Researcher: The target is an YCII-related domain-containing protein from Hyphomicrobiales, and the binder is a nanobody. Both chains are numbered sequentially from their first residue. Target sequence: MKHYVCRLLGPRPTFPQDMTPQEAAIMQAHVAYCGELLRTGKALIFGPVADPAGVWGLGVLQLPDDADPQAIIVDDPVIKADAGFTYQVMPMLRAATKETC
Starting nanobody: DVQLVESGGGLVQAGGSLGLSCAASGTLSDIKAMGWYRQAPGKQREMVATSLTESIIRYADSAKGRFTISRDNAKNTVYLQMNSLKPEDTAVYYCNYLEWDGDLLPNAYWGQGTQVTVSS

Backbone model:
């Protein structure tokens, strides 16, 4: 298993404070997609982060060694919507989870 | 239902000061961001200051050093102290609350706005 930190950036630094109705609908689909990843064990945690530079979404993926995390990213409704959301995806050098601690 | 009410706006001369407040009616979770936005005529609404938590605060570059945001969670109230006001600060000021009530997607609340006018 390999692990990846995913950082979801909104379309502007003021998101989600000024989220439009269209953006809210995109985010609902994104939340449902994240829920599926959690339920199937492909993700370990999701949540918004209060960063001084602006709110962003944390995700941690747990995938088989031969899996491509970009396949997860491109299927995300928040990316498919082409609405200015972007991901940064970084492989973790090591992960310790409650199962391994 | 949650409603936000701004107060403290008005007319002030350049170099002057104003304090804004915004109180929420109704019940909100403890996990909420509170902030101030403004909109000048013919311009888009822009962030002025945001308190993401009690300790994580953001300011627009135009507000840094002049404006101070503060909050009172017990009263569900956010404040904006505006000092050294300039004519370009003239706008309708809106408060905004984001509430995470057990979900990844927040509930957003906006006030009706309060006018701030800075004369030269």
């Amino acid at each position: 298993m390999k692990h990846y930190v995913c950082r979801l950036l909104g379309p502007r630094p003021t998101f989600p404070q000024d989220m439009t109705p269209q953006e809210a609908a995109i985010m609902q689909a994104h939340v449902a997609y994240c829920g599926e990843l959690l339920r199937t064990g492909k993700a370990l945690i999701f949540g918004p982060v209060a960063d001084p530079a602006g709110v962003w979404g944390l995700g941690v993926l747990q995938l088989p060694d031969d899996a491509d995390p970009q396949a997860i990213i491109v299927d995300d409704p928040v990316i498919k919507a082409d609405a200015g959301f972007t991901y940064q995806v970084m492989p973790m050098l090591r992960a310790a989870t409650k199962e391994t601690c | 239902d949650v409603q936000l009410v701004e107060s403290g706006g008005g007319l002030v001369q350049a170099g002057g000061s104003l304090g804004l407040s915004c109180a929420a009616s109704g019940t909100l979770s403890d996990i909420k961001a509170m902030g101030w936005y403004r909109q000048a005529p013919g311009k888009q609404r822009e962030m002025v200051a945001t308190s993401l938590t009690e300790s994580i605060i953001r300011y627009a570059d135009s507000a840094k050093g002049r404006f101070t945001i503060s909050r009172d969670n017990a009263k569900n109230t956010v404040y904006l102290q505006m000092n050294s006001l300039k004519p370009e600060d003239t706008a309708v000021y809106y408060c905004n609350y984001l509430e995470w009530d057990g979900d990844l997607l927040p509930n957003a609340y906006w006030g009706q706005g309060t006018q701030v006018t800075v004369s030269s």
How does the starting design sit?

Modeller: It is modelled against three neighbouring parts of the target: the stretch from Pro13 to Met19, the helix carrying Met27 and Val31, and the segment from Pro48 to Val55. Everything here, structures and outcomes alike, is computed; nothing has been measured. In CDR2, Leu52 and Ile56 lie against target Ala50, Pro52 and Val55, while Arg58 hydrogen-bonds to the backbone of Pro13 and Pro52. In CDR3, Asn96 hydrogen-bonds to the backbone of Gln17, Leu98 covers Pro16 and Gln17, and Trp100 rests on Pro48. Leu104 and Leu105 cover the helix, touching Val31 and Met27 among others. Framework Tyr37 and Met47 meet Thr14.

Researcher: Does the I56T, W100L, L104N mutant reduce the binder's affinity for the target?

Modeller: Yes, predicted affinity seems to decrease, so the working design stays as it was. Thr56 still touches Pro52 and Leu100 still touches Pro48, but Asn104 loses Phe46 and keeps only a faint contact with Val31. Arg58 also gives up its hydrogen bond to the Pro52 backbone. A likely factor is polar Asn104 facing a greasy patch, though the three mutations are not separated.

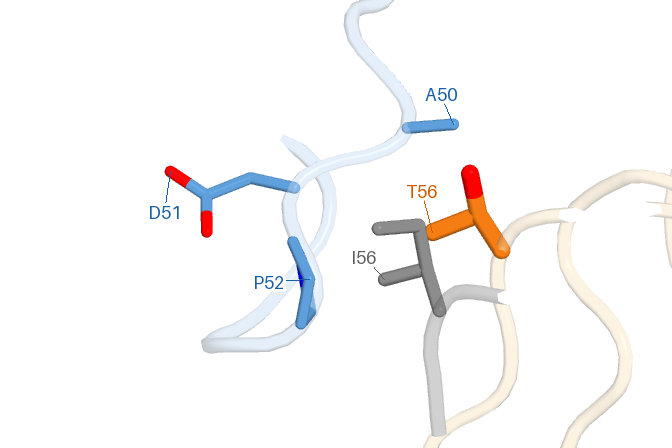
I56T, with the old side chain in gray, the new one in orange, and target residues Ala50, Asp51 and Pro52 in blue. These views use one predicted model apiece and draw its polar contacts as dashes; the description keeps to bonds found in a majority of the models.

Researcher: Does A108I, near the end of CDR3, disrupt the binder's association with the target?

Modeller: No, association is predicted to be promoted, and A108I enters the working design. Ala108 has no steady contact with the target; Ile108 reaches Met19. Elsewhere, Tyr37 now meets Asp18 and Thr50 hydrogen-bonds to Gln17, while Arg58 loses its bond to the Pro13 backbone. The simplest inference is that a larger hydrophobic side chain suits Met19.

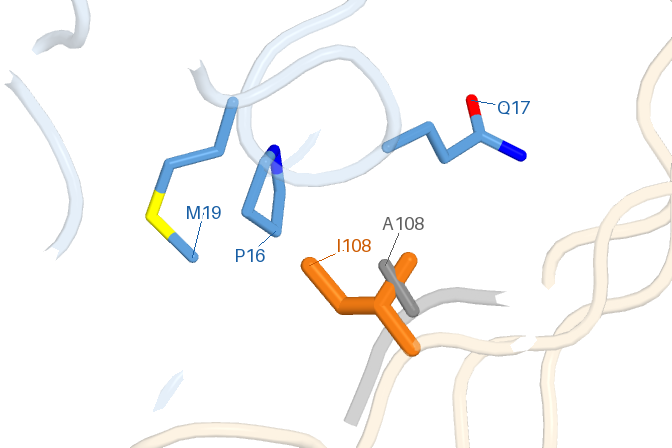
A108I beside target residues Pro16, Gln17 and Met19.

Researcher: Would the R58Y, D103I, I108T variant be a stronger or a weaker candidate for binding the target?

Modeller: Much weaker, by prediction; the working design is unchanged. Arg58 hydrogen-bonds to the Pro52 backbone and lies along Pro52, Ala53 and Gly54. Tyr58 keeps Pro52 but bonds to the Asp51 backbone instead. Thr108 has only a slight hold on Met19, Ile103 finds no steady contact, and Thr50 loses its bond to Gln17. Tyrosine lacks arginine's charge and length, which may matter here, but the blame is shared among three mutations.

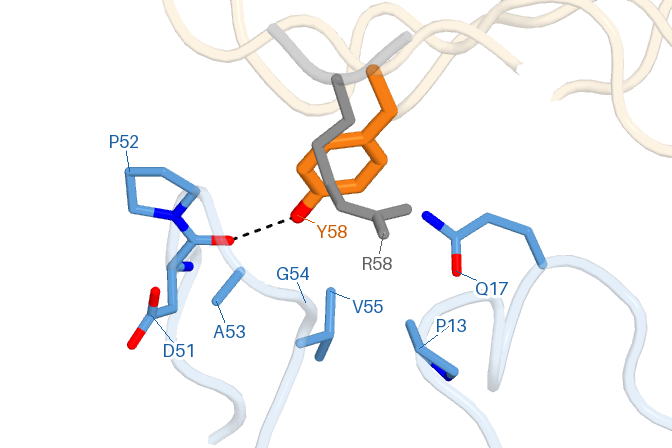
R58Y beside target residues Pro13, Gln17, Asp51, Pro52, Ala53, Gly54 and Val55.

Researcher: Evaluate L98M, D103F, L104M, all in CDR3: better binder, worse binder, or equivalent?

Modeller: Equivalent, as far as the predictions tell, so the mutant is not carried forward. Met98 keeps Pro16 and Gln17. Asp103 barely reaches Val31, whereas Phe103 covers Val31, Leu38 and Phe46. Met104 trades Val31 for Cys34 and holds Phe46. Tyr37 and Asn96 gain hydrogen bonds, to Asp18 and the Gln17 backbone, and Leu105 leaves Val31. The added contacts bring no predicted gain, and the model doesn't show why.

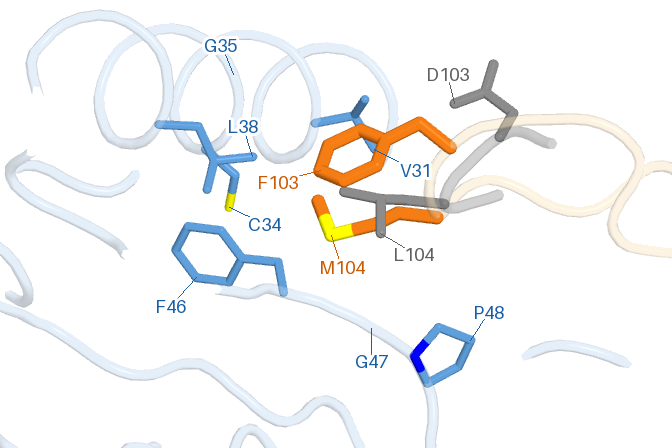
L104M and D103F beside target residues Val31, Cys34, Gly35, Leu38, Phe46, Gly47 and Pro48.

Researcher: Could I trouble you to assess whether L98V with N107S turns this into a better or a worse binder?

Modeller: A better binder, by prediction, and both mutations join the working design. Val98 stays on Gln17 but lets go of Pro16, which Trp100 picks up. Tyr37 now bonds to Asp18, and Asn96 to the Gln17 backbone. Residue 107 touches nothing steadily before or after. The smaller valine may let its neighbours settle closer, but the previous mutant had similar new hydrogen bonds without improving, so they can't be the whole explanation.

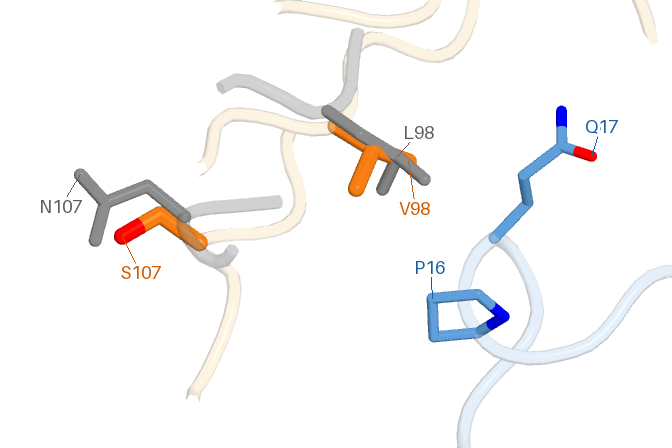
L98V and N107S beside target residues Pro16 and Gln17.

Researcher: Can L104W be regarded as beneficial for engagement of the target?

Modeller: No, it is predicted to be detrimental, and Leu104 stays in the working design. Trp104 keeps Val31 and Phe46 and adds Cys34, and Leu105 regains Val31. Against that, Tyr37 loses its hydrogen bond to Asp18, and Trp110 moves off the same residue. This is a lone mutation, so the cost belongs to it; the likely reason is that the bulky ring fits only by shifting the rest of the binder.

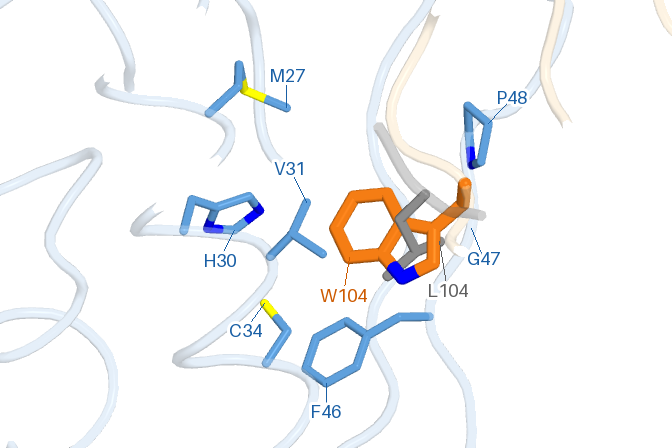
L104W beside target residues Met27, His30, Val31, Cys34, Phe46, Gly47 and Pro48.

Researcher: Does T50L, I56L, D103Y reduce the binder's affinity for the target?

Modeller: Yes, predicted affinity seems to fall a long way, and the working design stands. Leu50 still lies on Gln17 but can't replace threonine's hydrogen bond to it. Leu56 touches Ala50 as well as Pro52, and Tyr103 gains Val31. Meanwhile Arg58 loses Pro52 and Ala53, and Leu52 loses Ala50. The missing polar contact at Gln17 is a plausible part of the cost, though the mutations came together.

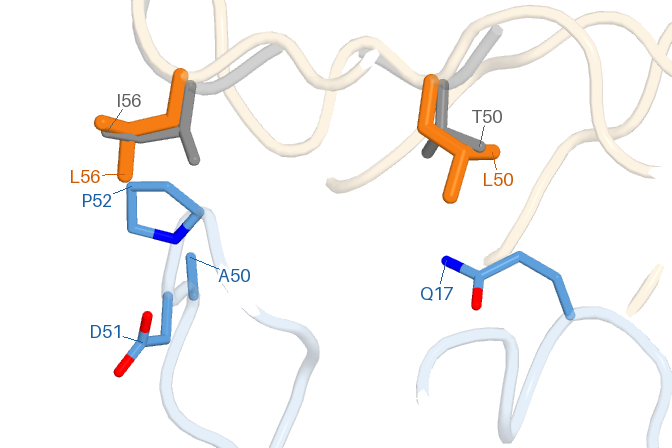
I56L and T50L beside target residues Gln17, Ala50, Asp51 and Pro52.

Researcher: Does D103L, L104G, L105A disrupt the binder's association with the target?

Modeller: No, association is predicted to be promoted, and all three mutations are carried forward. Leu103 now covers Val31, where Asp103 had only a marginal contact. Gly104 gives up Phe46, and Ala105 swaps Met27 and Gln28 for Val31. Arg58 gains Pro13, and Trp100 gains Val55. One reading is that a hydrophobic residue at 103 with less bulk beside it suits the helix, but the model can't say which mutation matters most.

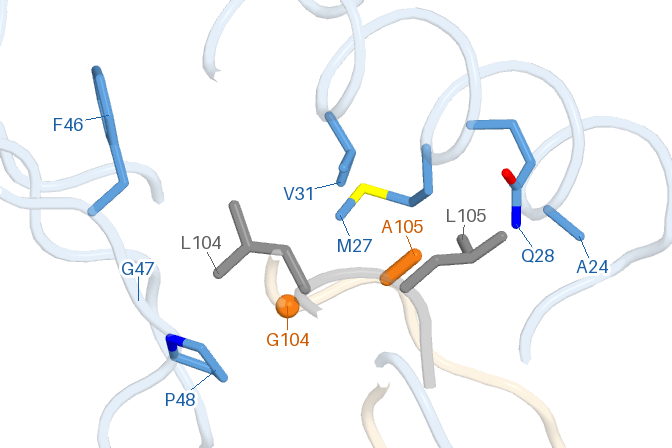
L104G and L105A beside target residues Ala24, Met27, Gln28, Val31, Phe46, Gly47 and Pro48.

Researcher: Would the G35L, T53I, N96T variant be a stronger or a weaker candidate for binding the target?

Modeller: Far weaker, by prediction, so nothing changes in the working design. Asn96 hydrogen-bonds to both the backbone and the side chain of Gln17; Thr96 has no steady contact at all. Tyr37 also lets go of Gln17 and Asp18. Leu35 gains Gln17 and Ile53 gains Ala50, which evidently doesn't compensate. Threonine lacks asparagine's amide group, a likely reason for the lost bonds, although the other two mutations may contribute.

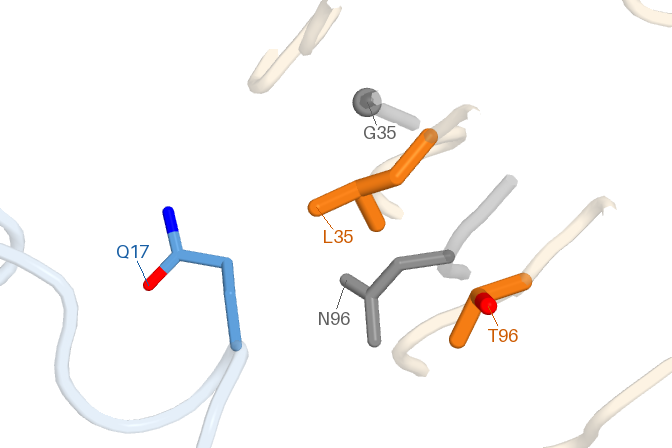
N96T and G35L beside target residue Gln17.

Researcher: Evaluate I56F, R58P, I108V: better binder, worse binder, or equivalent?

Modeller: A much worse binder, by prediction; the working design is kept. Phe56 spreads over Ala50, Asp51 and Pro52, and Val108 keeps Gln17 and Met19. The clearest loss is at 58, where Arg58 spans Pro13 to Gly54 and bonds to the Pro52 backbone, while Pro58 only grazes Pro52. Proline's side chain can't hydrogen-bond, so this is the likeliest weak point. Tyr37, Thr50 and Asn96 each lose a hydrogen bond too.

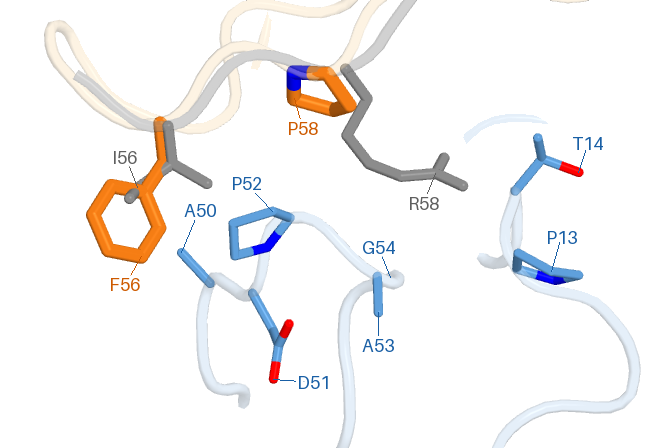
R58P and I56F beside target residues Pro13, Thr14, Ala50, Asp51, Pro52, Ala53 and Gly54.

Researcher: Could you assess whether L52R, N96D, L103Y makes this a better or a worse binder?

Modeller: A far worse binder, by prediction, and the working design stays. Before the change, Leu52 touches Ala50 and Val55, Asn96 bonds to Gln17, and Leu103 covers Val31. For the mutant, the model settles on no reliable placement, so there are no new contacts to interpret. New charges at 52 and 96 may be to blame, but that is a guess from chemistry alone.

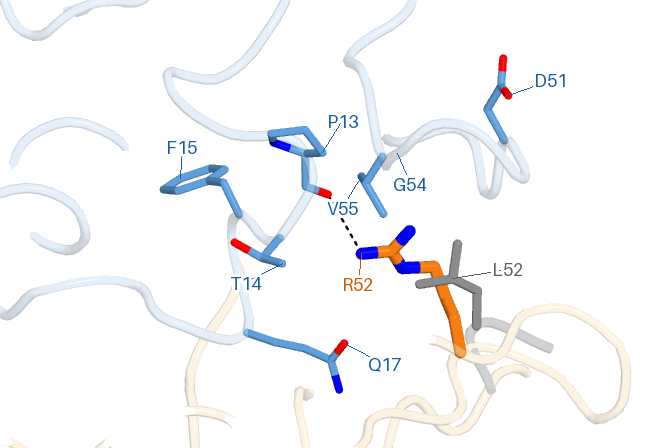
L52R beside target residues Pro13, Thr14, Phe15, Gln17, Asp51, Gly54 and Val55.

Researcher: Can A33I, in CDR1, be regarded as beneficial for engagement of the target?

Modeller: No, it is predicted to be inconsequential, and Ala33 remains for now. Ala33 makes no steady contact, while Ile33 covers Gln17. In exchange, Leu52 and Trp100 lose Val55, and Arg58 loses Pro13. The new contact and the lost ones may roughly cancel.

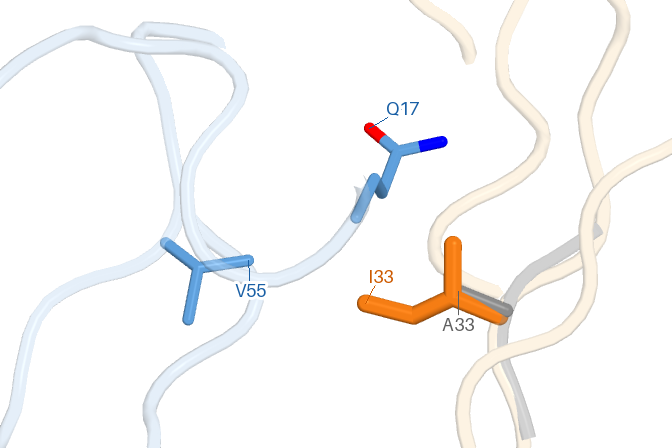
A33I beside target residues Gln17 and Val55.

Researcher: Does K32Y, A33I, G102R reduce the binder's affinity for the target?

Modeller: No, predicted affinity seems to increase, and all three mutations enter the working design. Ile33 again covers Gln17, while Leu52 and Trp100 again lose Val55. Neither Tyr32 nor Arg102 touches the target steadily. Because A33I alone makes no real difference, the gain seems to depend on one or both of its companions, but the contacts don't reveal how.

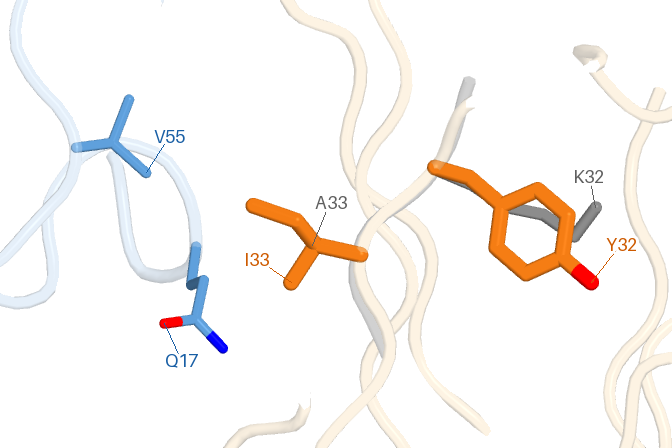
A33I and K32Y beside target residues Gln17 and Val55.

Researcher: Does G104R with I108T disrupt the binder's association with the target?

Modeller: Yes, association is predicted to be disrupted, and the working design is retained. Arg104 has the same marginal contact with Val31 as Gly104, and Thr108 still touches Gln17 and Met19. Asn96 loses its bond to the Gln17 side chain, and Ala105 shifts from Val31 to Met27. Threonine is more polar than isoleucine, which may suit Met19 less well, but G104R could equally be responsible.

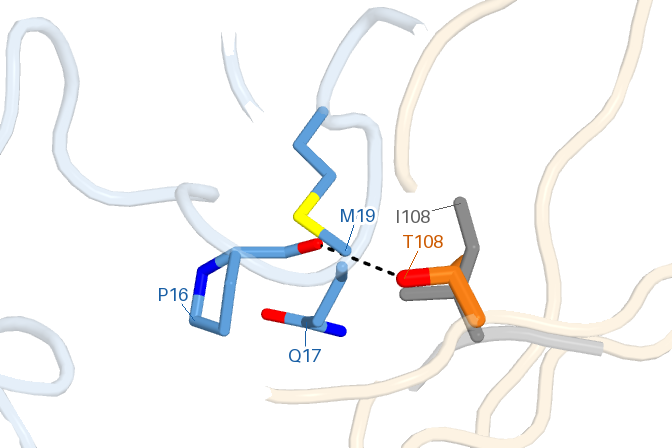
I108T beside target residues Pro16, Gln17 and Met19.

Researcher: Would the T53F, A105F variant be a stronger or a weaker candidate for binding the target?

Modeller: Far weaker, by prediction; Thr53 and Ala105 stay. Phe105 covers much more of the helix, touching Ala24, Met27, Gln28 and Val31, while Phe53 finds nothing steady. Yet Ile33 leaves Gln17, and the hydrogen bonds from Tyr37 to Asp18 and from Thr50 to Gln17 disappear. Phe105's bulk may push the binder away from that polar corner, though T53F is not ruled out.

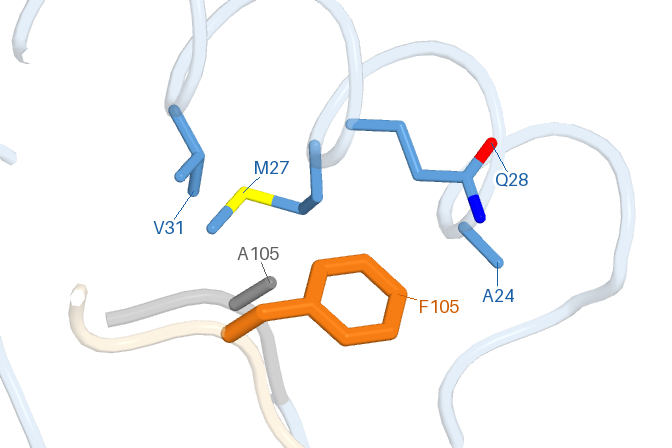
A105F beside target residues Ala24, Met27, Gln28 and Val31.

Researcher: Evaluate N96S on its own: better binder, worse binder, or equivalent?

Modeller: A worse binder, by prediction, so Asn96 stays. Asn96 hydrogen-bonds to both the backbone and the side chain of Gln17; Ser96 keeps only a trace of contact there. Serine is shorter and has no amide, which probably explains the loss. With nothing else mutated, the cost can be assigned to this position.

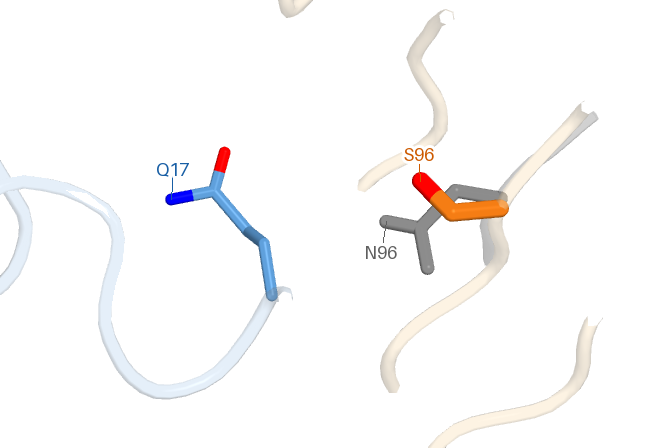
N96S beside target residue Gln17.

Researcher: Does L52W with V98N turn this binder into a better or a worse one?

Modeller: A far worse one, by prediction, and the working design stands. Leu52 has light contacts from Ala50 to Val55, and Trp52 settles on Ala50. Asn98 still touches Gln17. Arg58 gains a bond to the Pro13 backbone, but Thr50 loses Gln17 entirely and Tyr37 moves off it. Trp52's bulk may disturb its neighbours, though V98N could share the blame.

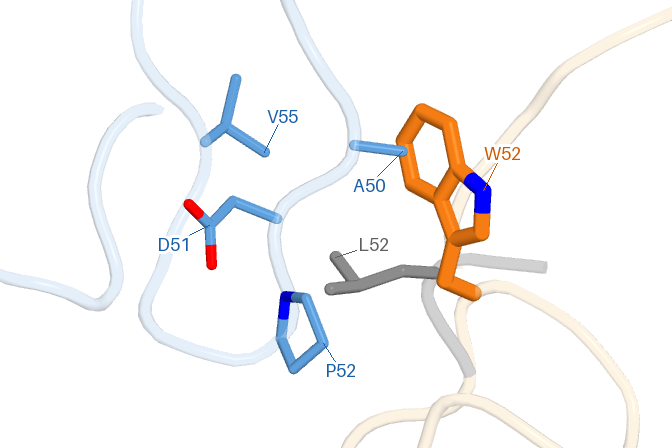
L52W beside target residues Ala50, Asp51, Pro52 and Val55.

Researcher: Which design is best overall, then?

Modeller: The one that comes out of the K32Y, A33I, G102R mutant, which also carries A108I, L98V, N107S, D103L, L104G and L105A. It is predicted to be far better than the start, with a confidently modelled interface. Final sequence: DVQLVESGGGLVQAGGSLGLSCAASGTLSDIYIMGWYRQAPGKQREMVATSLTESIIRYADSAKGRFTISRDNAKNTVYLQMNSLKPEDTAVYYCNYVEWDRLGAPSIYWGQGTQVTVSS

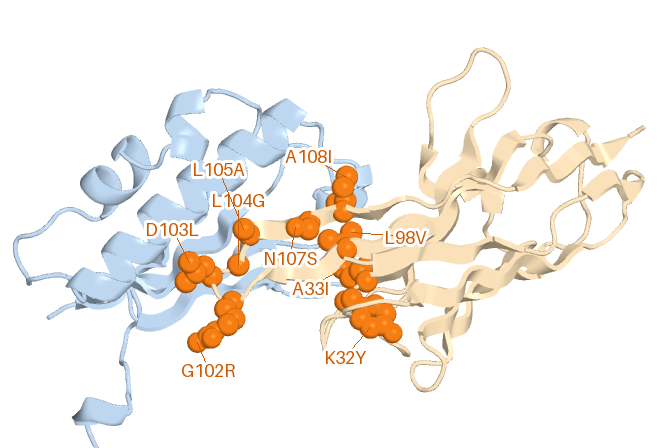
The whole final complex, with the target in pale blue, the binder in pale orange, and side chains that differ from the start as orange spheres.

Researcher: What does this target want from a binder?

Modeller: Above all, the predictions favor a polar grip on target Gln17. Asn96 is the best-supported position: serine alone costs affinity, and mutants with threonine or aspartate there do far worse. Thr50 and Tyr37 add hydrogen bonds to Gln17 and Asp18, and several poor mutants lose one or both.

Arg58 is the other polar anchor, reaching the Pro52 backbone and lying along Pro52 to Gly54. Tyrosine and proline there both appear in much weaker mutants, though never alone.

Around these anchors, modest hydrophobic side chains are favored. Isoleucine at 108 suits Met19, on the evidence of a lone mutation. Valine at 98 and leucine at 103 belong to improved designs, but came with other mutations. Leu52, Ile56 and Trp100 are best left alone, since every mutant that changes them does worse, always in company.

Avoid bulk near the helix: tryptophan at 104 hurts by itself, and phenylalanine at 105 appears in a much weaker mutant, whereas glycine and alanine there are part of an improved one. More contact is not automatically better, because a large side chain can gain surface while the bonds around Gln17 are lost. Finally, Tyr32 and Arg102 are worth keeping together with Ile33, even though the model doesn't show what they contribute.